Student: What surface of the target does this binder cover? The target is S-adenosylmethionine decarboxylase proenzyme from Pseudomonadota, and the design is an 88-residue minibinder.

Target sequence: MKGSSFLENVSSGNVQMRTQDTQPRRIDSVSDDRFLTVGTESFAGIHLLLDLWDASGLDDADLIERALRDSIKIAGASLLHIHLHHFTPSGGISGIAVLAESHISIHTWPERGYAAIDLFMCGDTHPELAVPVLKNAFGSSRAEVTNFQRGKVS

Starting binder sequence: GRKEKIRKIVEKAAKLAEEMFKKNPDKEEVEAILLVDDDEELFKDLNRKEFSDIVHEVLKDKYDFRVWRGEDEDGNPMYEVTIYRKKQ

Co-folded model of the target and the binder:
């Protein structure tokens, strides 16, 4: 089992530090219907819930579209359709990118500096690589991620 | 209480991150993994928001961060903080 943090392994009691760059997660195989197999686990896809706090540019539809397109590209997904709805000139934006591999959605609260994003992707994709792209695109100083395997069969 | 003990662990992670940034001048981020096994009762039922709030209180203006709540190889909760070198 390799892929460990090897640069400097600094430990102090209940804390272990690593400097290894984020790597794409392992995928052993992908079925014809795009289910994933990793070791003995098989599932439909990965769903990331991403909360960005202290973010900016959240009422800028062009910035949001660019960030979504960049995220789709780095995740290795294929864009089918993208739609953004701007609630008011100074209001938030709600958007969805429909992918061959499922979707990314976003809803923003510019007045709070907050964006709620979810990325659901099946197949040979890496939505985890989009997280730093989205955090950087909106200048967020505080990102919160939760991930789920969806459709687990075993 | 639980909050203060977790705060001290995160403070230790922040100090270690500073040392690692000095040793790795080209790295923009470091990852801190909190080892739950030693403090299982402490992390019991700790949710992502509570964890994120504690990390924010410790790191606030010094570092940007990303929190990630996952599992280790045995399915035990694993709490991670990515700490970013501040730009600008």
């Amino acid at each position: 089992m390799k892929g460990s943090s090897f640069l400097e392994n600094v430990s102090s009691g209940n804390v272990q530090m690593r400097t290894q760059d984020t790597q794409p997660r392992r995928i052993d195989s992908v079925s014809d219907d795009r289910f994933l197999t990793v070791g003995t686990e098989s599932f439909a896809g990965i769903h990331l819930l991403l909360d960005l706090w202290d973010a900016s540019g959240l009422d800028d539809a062009d910035l949001i579209e660019r960030a979504l397109r960049d995220s789709i590209k780095i995740a290795g997904a294929s864009l089918l359709h993208i739609h953004l709805h701007h609630f008011t000139p100074s209001g938030g934006i709600s958007g969805i990118a429909v992918l061959a591999e499922s979707h990314i959605s976003i809803h923003t609260w510019p007045e709070r500096g907050y964006a709620a994003i979810d990325l659901f992707m099946c197949g040979d994709t890496h939505p985890e690589l989009a997280v730093p792209v989205l955090k950087n695109a909106f200048g967020s100083s505080r990102a919160e991620v939760t991930n789920f395997q969806r459709g687990k069969v075993s | 209480g639980r909050k203060e003990k977790i705060r001290k662990i995160v403070e230790k992670a922040a100090k270690l991150a500073e040392e690692m940034f000095k040793k790795n001048p080209d790295k923009e981020e470091v990852e801190a993994i909190l080892l739950v096994d030693d403090d299982e009762e402490l992390f019991k039922d700790l949710n992502r928001k509570e964890f994120s709030d504690i990390v924010h209180e410790v790191l606030k203006d010094k570092y940007d961060f990303r929190v990630w709540r996952g599992e280790d190889e045995d399915g035990n909760p694993m709490y991670e903080v990515t700490i970013y070198r501040k730009k600008q």

Tutor: It covers two strand edges and their surroundings. The binder's first strand pairs with the target around Gln16 and Arg18, with its first helix alongside. Its second strand pairs with the target from Ser141 to Val145, while its second helix meets target Arg142 and Glu144. The structures and outcomes here are all computed predictions, with no binding measurements behind them.

Student: Would you expect W68M/G70Q to help the binder engage the target?

Tutor: Yes, it is predicted to help. In the binder's second strand, Trp68 touches target Leu48, Glu128 and Val145 and hydrogen-bonds to Asn147. Methionine keeps only the Val145 contact, but the new glutamine bonds to Asn147, as does the backbone of binder Arg69. Longer strand pairing may explain the gain, though neither substitution can be credited alone. This variant becomes the current lead.

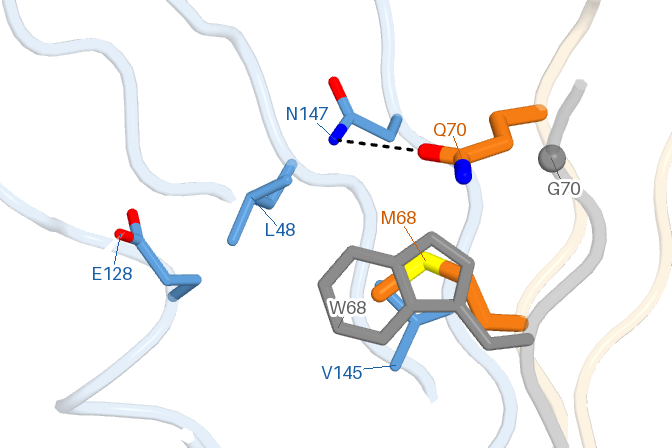
W68M/G70Q, with old side chains in gray, new ones in orange, and target Leu48, Glu128, Val145 and Asn147 in blue. The close-ups each come from a single predicted structure, whose polar contacts are dashed; the text counts only contacts that most of the models share.

Student: Does V67L reduce the binder's affinity?

Tutor: Yes, predicted affinity falls sharply, so valine stays. Leucine preserves this second-strand position's backbone bonds to target Ala143 and Val145 but loses the packing against Glu144. The bond between binder Arg69 and target Asn147 also goes. Valine is compact and favors strands, so it probably fits better here.

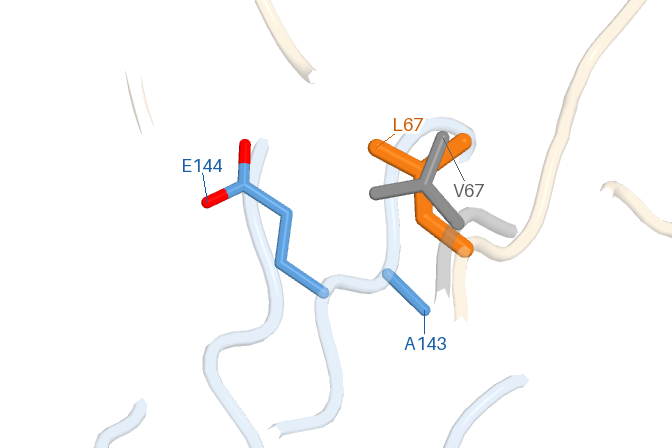
V67L beside target Ala143 and Glu144.

Student: What's the likely effect of R66I?

Tutor: A gain in predicted binding. Arg66, on the binder's second strand, hydrogen-bonds to target Thr22 and lies against Val131, Ala143 and Val145. Isoleucine gives up Thr22 and Val145, keeps the others, and adds Pro132 and Lys135 on the target's helix. A branched hydrocarbon seems well suited to this largely nonpolar patch. R66I joins the current lead.

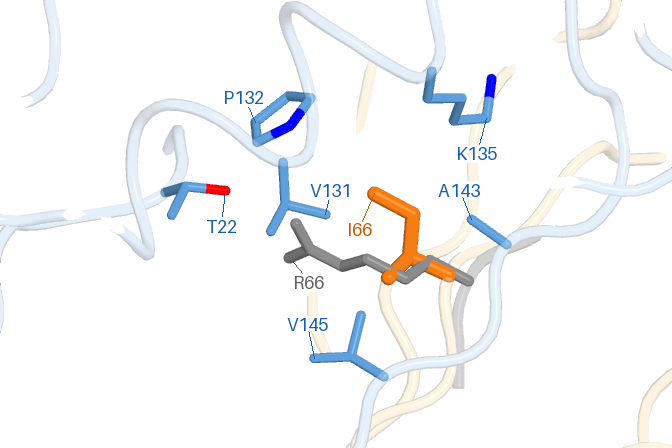
R66I among target Thr22, Val131, Pro132, Lys135, Ala143 and Val145.

Student: Is L35T/R69K likely to hurt the interaction?

Tutor: Yes, it is expected to hurt, and neither substitution is kept. Binder Leu35, in the loop after the first strand, rests against target Asn14 and Gln16. Threonine adds a hydrogen bond to the Asn14 backbone but loses that packing. Lysine at binder position 69 retains the backbone bonds to target Val145 and Asn147. The contacts point toward L35T, but this pair alone cannot settle it.

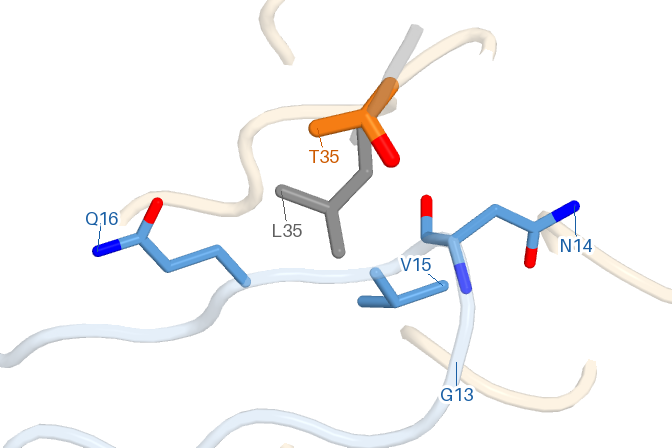
L35T with target Gly13, Asn14, Val15 and Gln16.

Student: Does the K49M/D53T variant retain less affinity than the current lead?

Tutor: Yes, it is predicted to retain far less, so it is dropped. In the binder's second helix, Asp53 forms a salt bridge with target Arg142, which threonine only grazes. Binder Lys49 has little contact with that arginine, and methionine finds no lasting partner. Losing the charge pair is the likeliest cause, although the substitutions are not separated.

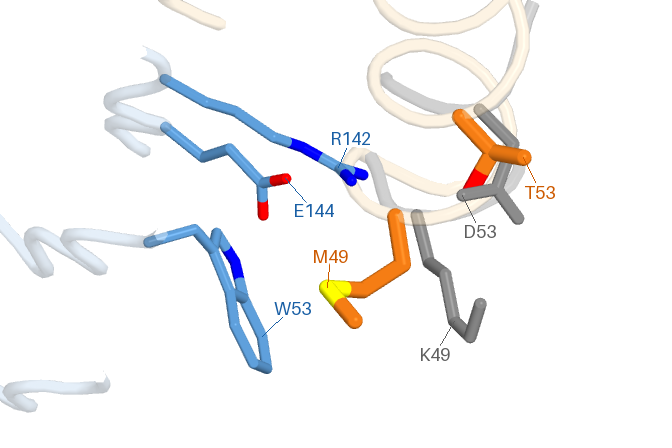
D53T and K49M near target Trp53, Arg142 and Glu144.

Student: Would you expect E29S/I33Y to help engagement?

Tutor: No, the prediction is that it hinders engagement, and the current lead stands. Both sit in the binder's first strand. Serine removes a negative charge near target Asp21, but also a hydrogen bond to Thr22. Tyrosine keeps isoleucine's backbone pairing with target Gln16 and contact with Arg18, while adding packing against the former and a hydrogen bond to the latter. These contacts do not readily explain the loss.

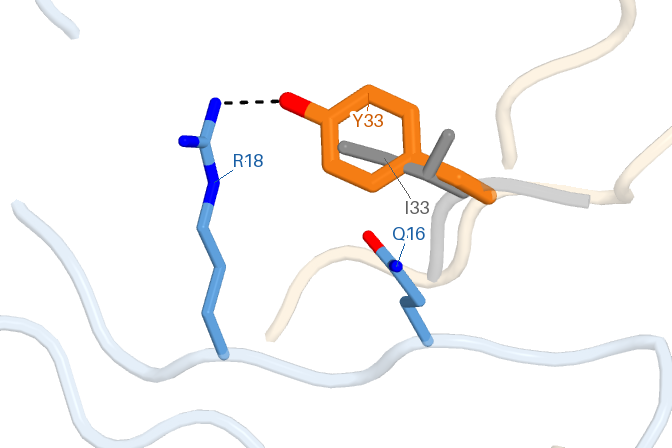
I33Y alongside target Gln16 and Arg18.

Student: Does E31Q/R69A reduce affinity?

Tutor: No, computed affinity seems steady. Glutamine in the binder's first strand loses the salt bridge to target Arg18 but keeps the backbone pairing. Alanine in the second strand likewise stays paired with target Val145 and Asn147. This suggests that both positions contribute mainly through their backbones. With no clear gain, the variant is set aside.

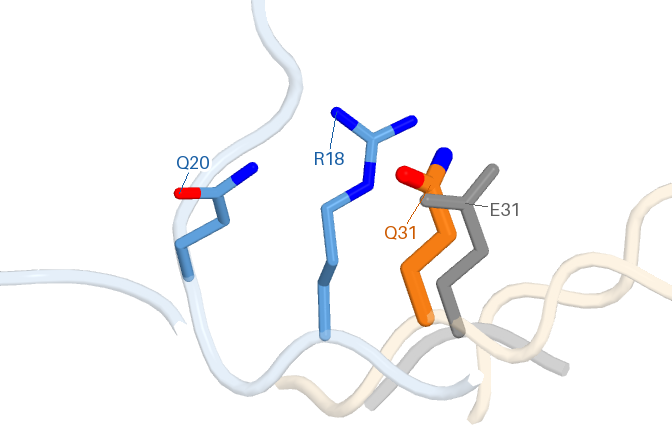
E31Q next to target Arg18 and Gln20.

Student: What's the likely effect of L35T alone?

Tutor: A loss in predicted binding, so leucine stays. Threonine again trades packing against target Asn14 and Gln16 for a hydrogen bond, and, as in the paired variant, binder Asp64 and Phe65 lose contact with target Ser141. L35T is therefore enough to cause a setback. Leucine's longer nonpolar side chain may cover this surface in a way the extra bond cannot replace.

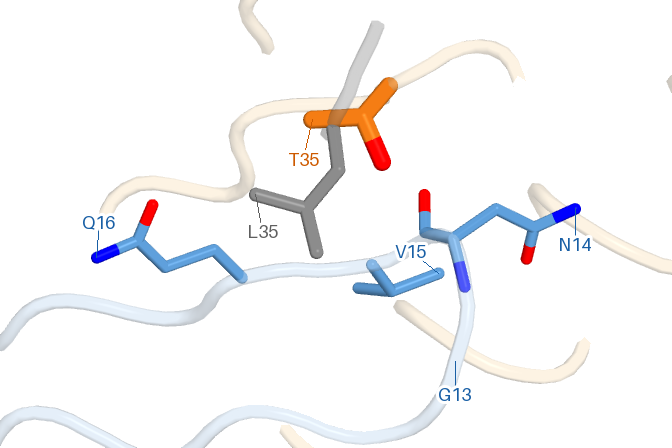
L35T against the target stretch from Gly13 to Gln16.

Student: Is R48E/F65S likely to hurt the interaction?

Tutor: Yes, the modelled interaction suffers badly, and the pair is discarded. Arg48, in the binder's second helix, forms salt bridges with target Asp51 and Glu144. Glutamate puts a negative charge beside both, which should repel them. In the second strand, serine keeps the backbone bonds of binder Phe65 but lacks the ring that lies against target Arg142. Either change could contribute.

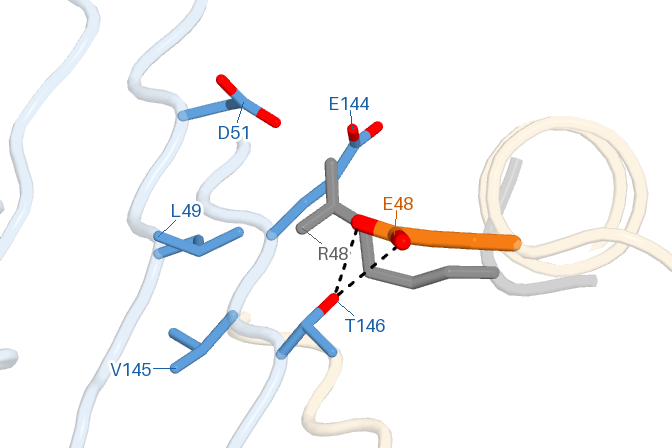
R48E facing target Leu49, Asp51, Glu144, Val145 and Thr146.

Student: Does the Y84E variant retain less affinity than the current lead?

Tutor: No, it is predicted to hold more. Tyr84, in the binder's third strand, leans on target Lys135. Glutamate keeps that contact and adds a salt bridge to the lysine. The charge pairing plausibly outweighs packing lost elsewhere, such as that between binder His56 and target Arg142. Y84E is carried forward.

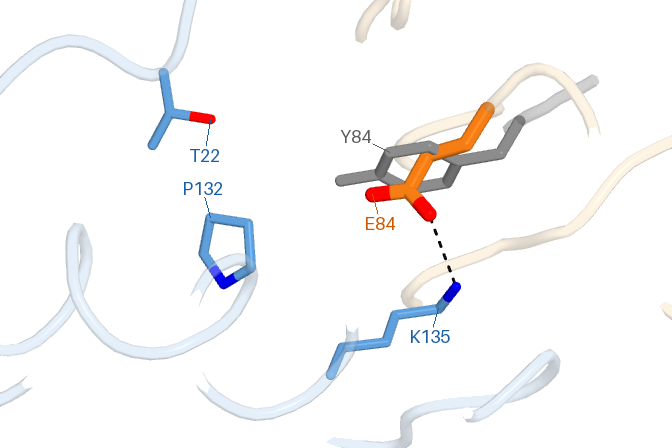
Y84E with target Thr22, Pro132 and Lys135.

Student: Would you expect V67L to help in this new background?

Tutor: No, it is again expected to hinder engagement, though less severely. Leucine still makes the backbone bonds and still loses contact with target Glu144, and binder Arg48 again stops packing against that glutamate. The repeat supports a preference for valine's shape, and the current lead keeps it.

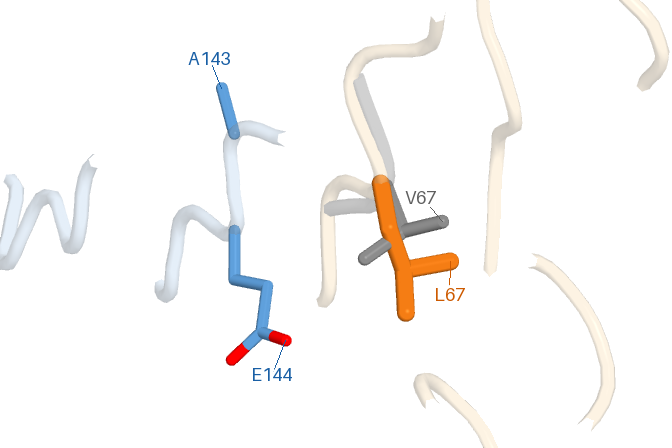
V67L near target Ala143 and Glu144.

Student: Does E29S/R48L reduce affinity?

Tutor: No, predicted affinity increases, and this becomes the current lead. Serine gives up hydrogen bonds to target Thr22. Binder Leu48 loses arginine's salt bridges and its bond to target Thr146, and lies against Glu144 and Val145. Those bridges thus appear dispensable, and the trouble with R48E/F65S may come from repulsion or the missing ring. E29S appears in both a losing and a winning pair, so its own effect is unresolved, and leucine cannot take sole credit.

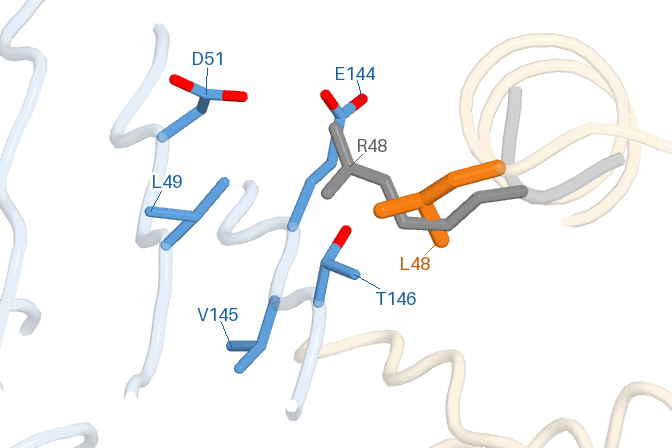
R48L facing target Leu49, Asp51, Glu144, Val145 and Thr146.

Student: What's the likely effect of L16F/K23N?

Tutor: Likely no real change in predicted binding, so neither is adopted. In the binder's first helix, Leu16 touches target Val10 and Met17, whereas phenylalanine touches Met17, Arg18 and Thr19. Binder Met20 meanwhile loses its contact with target Met17, so the packing seems mostly redistributed. Binder position 23 has no stable contact as either lysine or asparagine.

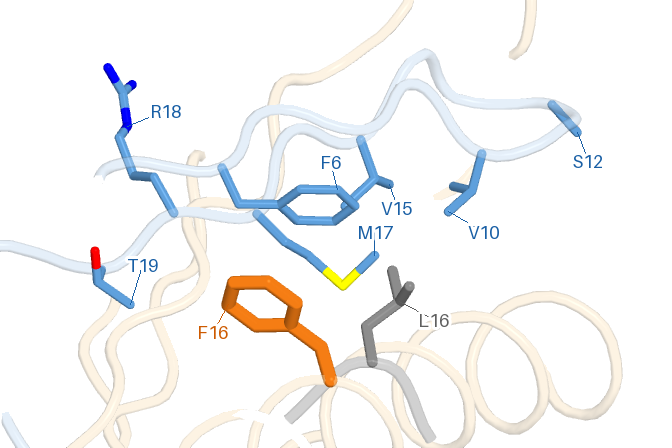
L16F among target residues including Val10, Met17, Arg18 and Thr19.

Student: Is M68F/E84Y likely to hurt the interaction?

Tutor: Yes, it is predicted to hurt, leaving the current lead unchanged. Binder Met68 now touches target Val145 and Asn147, while phenylalanine reaches only Val145. Restoring the binder's tyrosine removes both the salt bridge and the packing with target Lys135, leaving a faint contact with Pro132. That agrees with the earlier gain from Y84E, though M68F may share the blame.

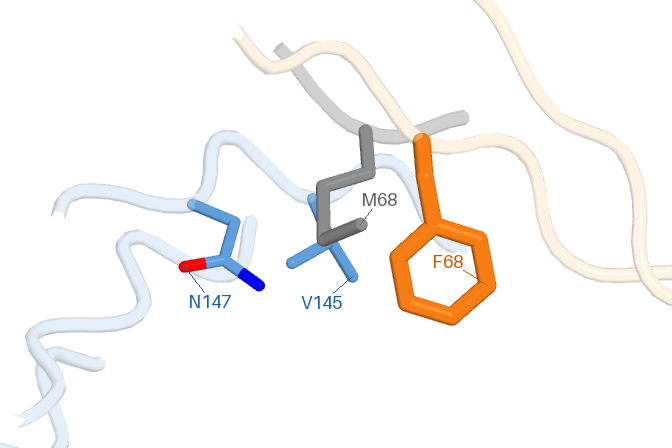
M68F beside target Val145 and Asn147.

Student: Does the R69K variant retain less affinity than the current lead?

Tutor: No, it is computed to retain about the same, and arginine stays. Lysine makes the same backbone bonds to target Val145 and Asn147, as alanine does in E31Q/R69A. The side chain here seems to matter little.

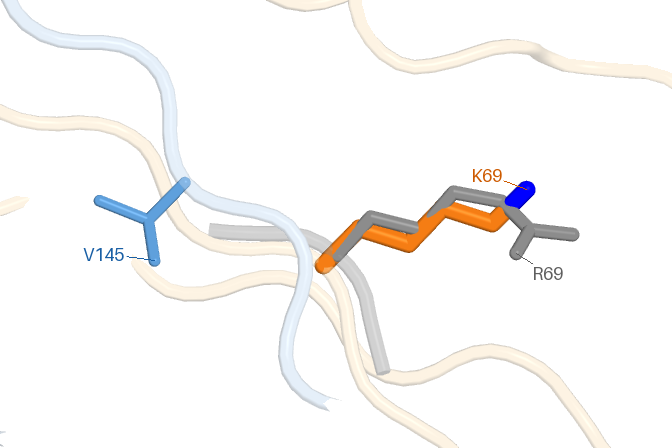
R69K next to target Val145.

Student: Which design comes out best overall?

Tutor: The one carrying E29S/R48L/R66I/W68M/G70Q/Y84E. It is predicted to bind far better than the starting design, and its interface is modelled with confidence.

Final binder sequence: GRKEKIRKIVEKAAKLAEEMFKKNPDKESVEAILLVDDDEELFKDLNLKEFSDIVHEVLKDKYDFIVMRQEDEDGNPMYEVTIERKKQ

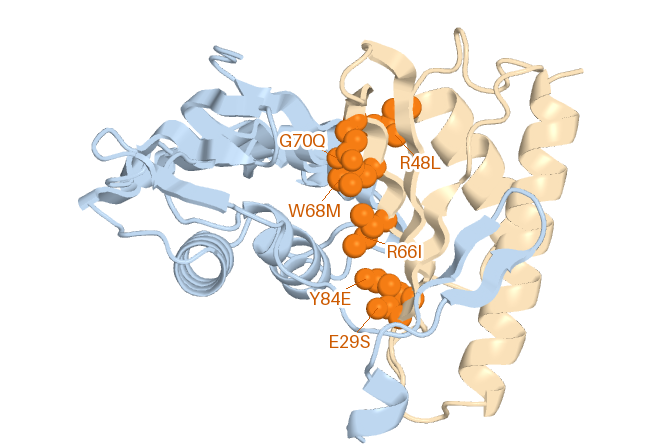
The whole final complex, with the target in pale blue, the binder in pale orange, and side chains that differ from the start as orange spheres.

Student: So what does this target want from a binder?

Tutor: The predictions favor backbone pairing along both target strand edges, through binder positions 31, 33 and 35 on one side and 65, 67 and 69 on the other. Single substitutions give the clearest side-chain preferences: isoleucine at binder position 66 for the patch around target Val131, compact valine at 67, leucine at 35, and glutamate at 84 opposite target Lys135.

Paired substitutions suggest, less certainly, keeping binder Asp53 and aromatic Phe65 against target Arg142, placing nonpolar leucine at binder position 48, and using binder Met68 and Gln70 near target Asn147. Binder positions 16, 23, 31 and 69 appear to tolerate the changes tried.

On the binder, the predictions argue against leucine at 67, threonine at 35, and probably a negative charge at 48, beside target Asp51 and Glu144. They favor a mix of close nonpolar fit and selected charge pairs, since an extra hydrogen bond or salt bridge does not always improve predicted binding.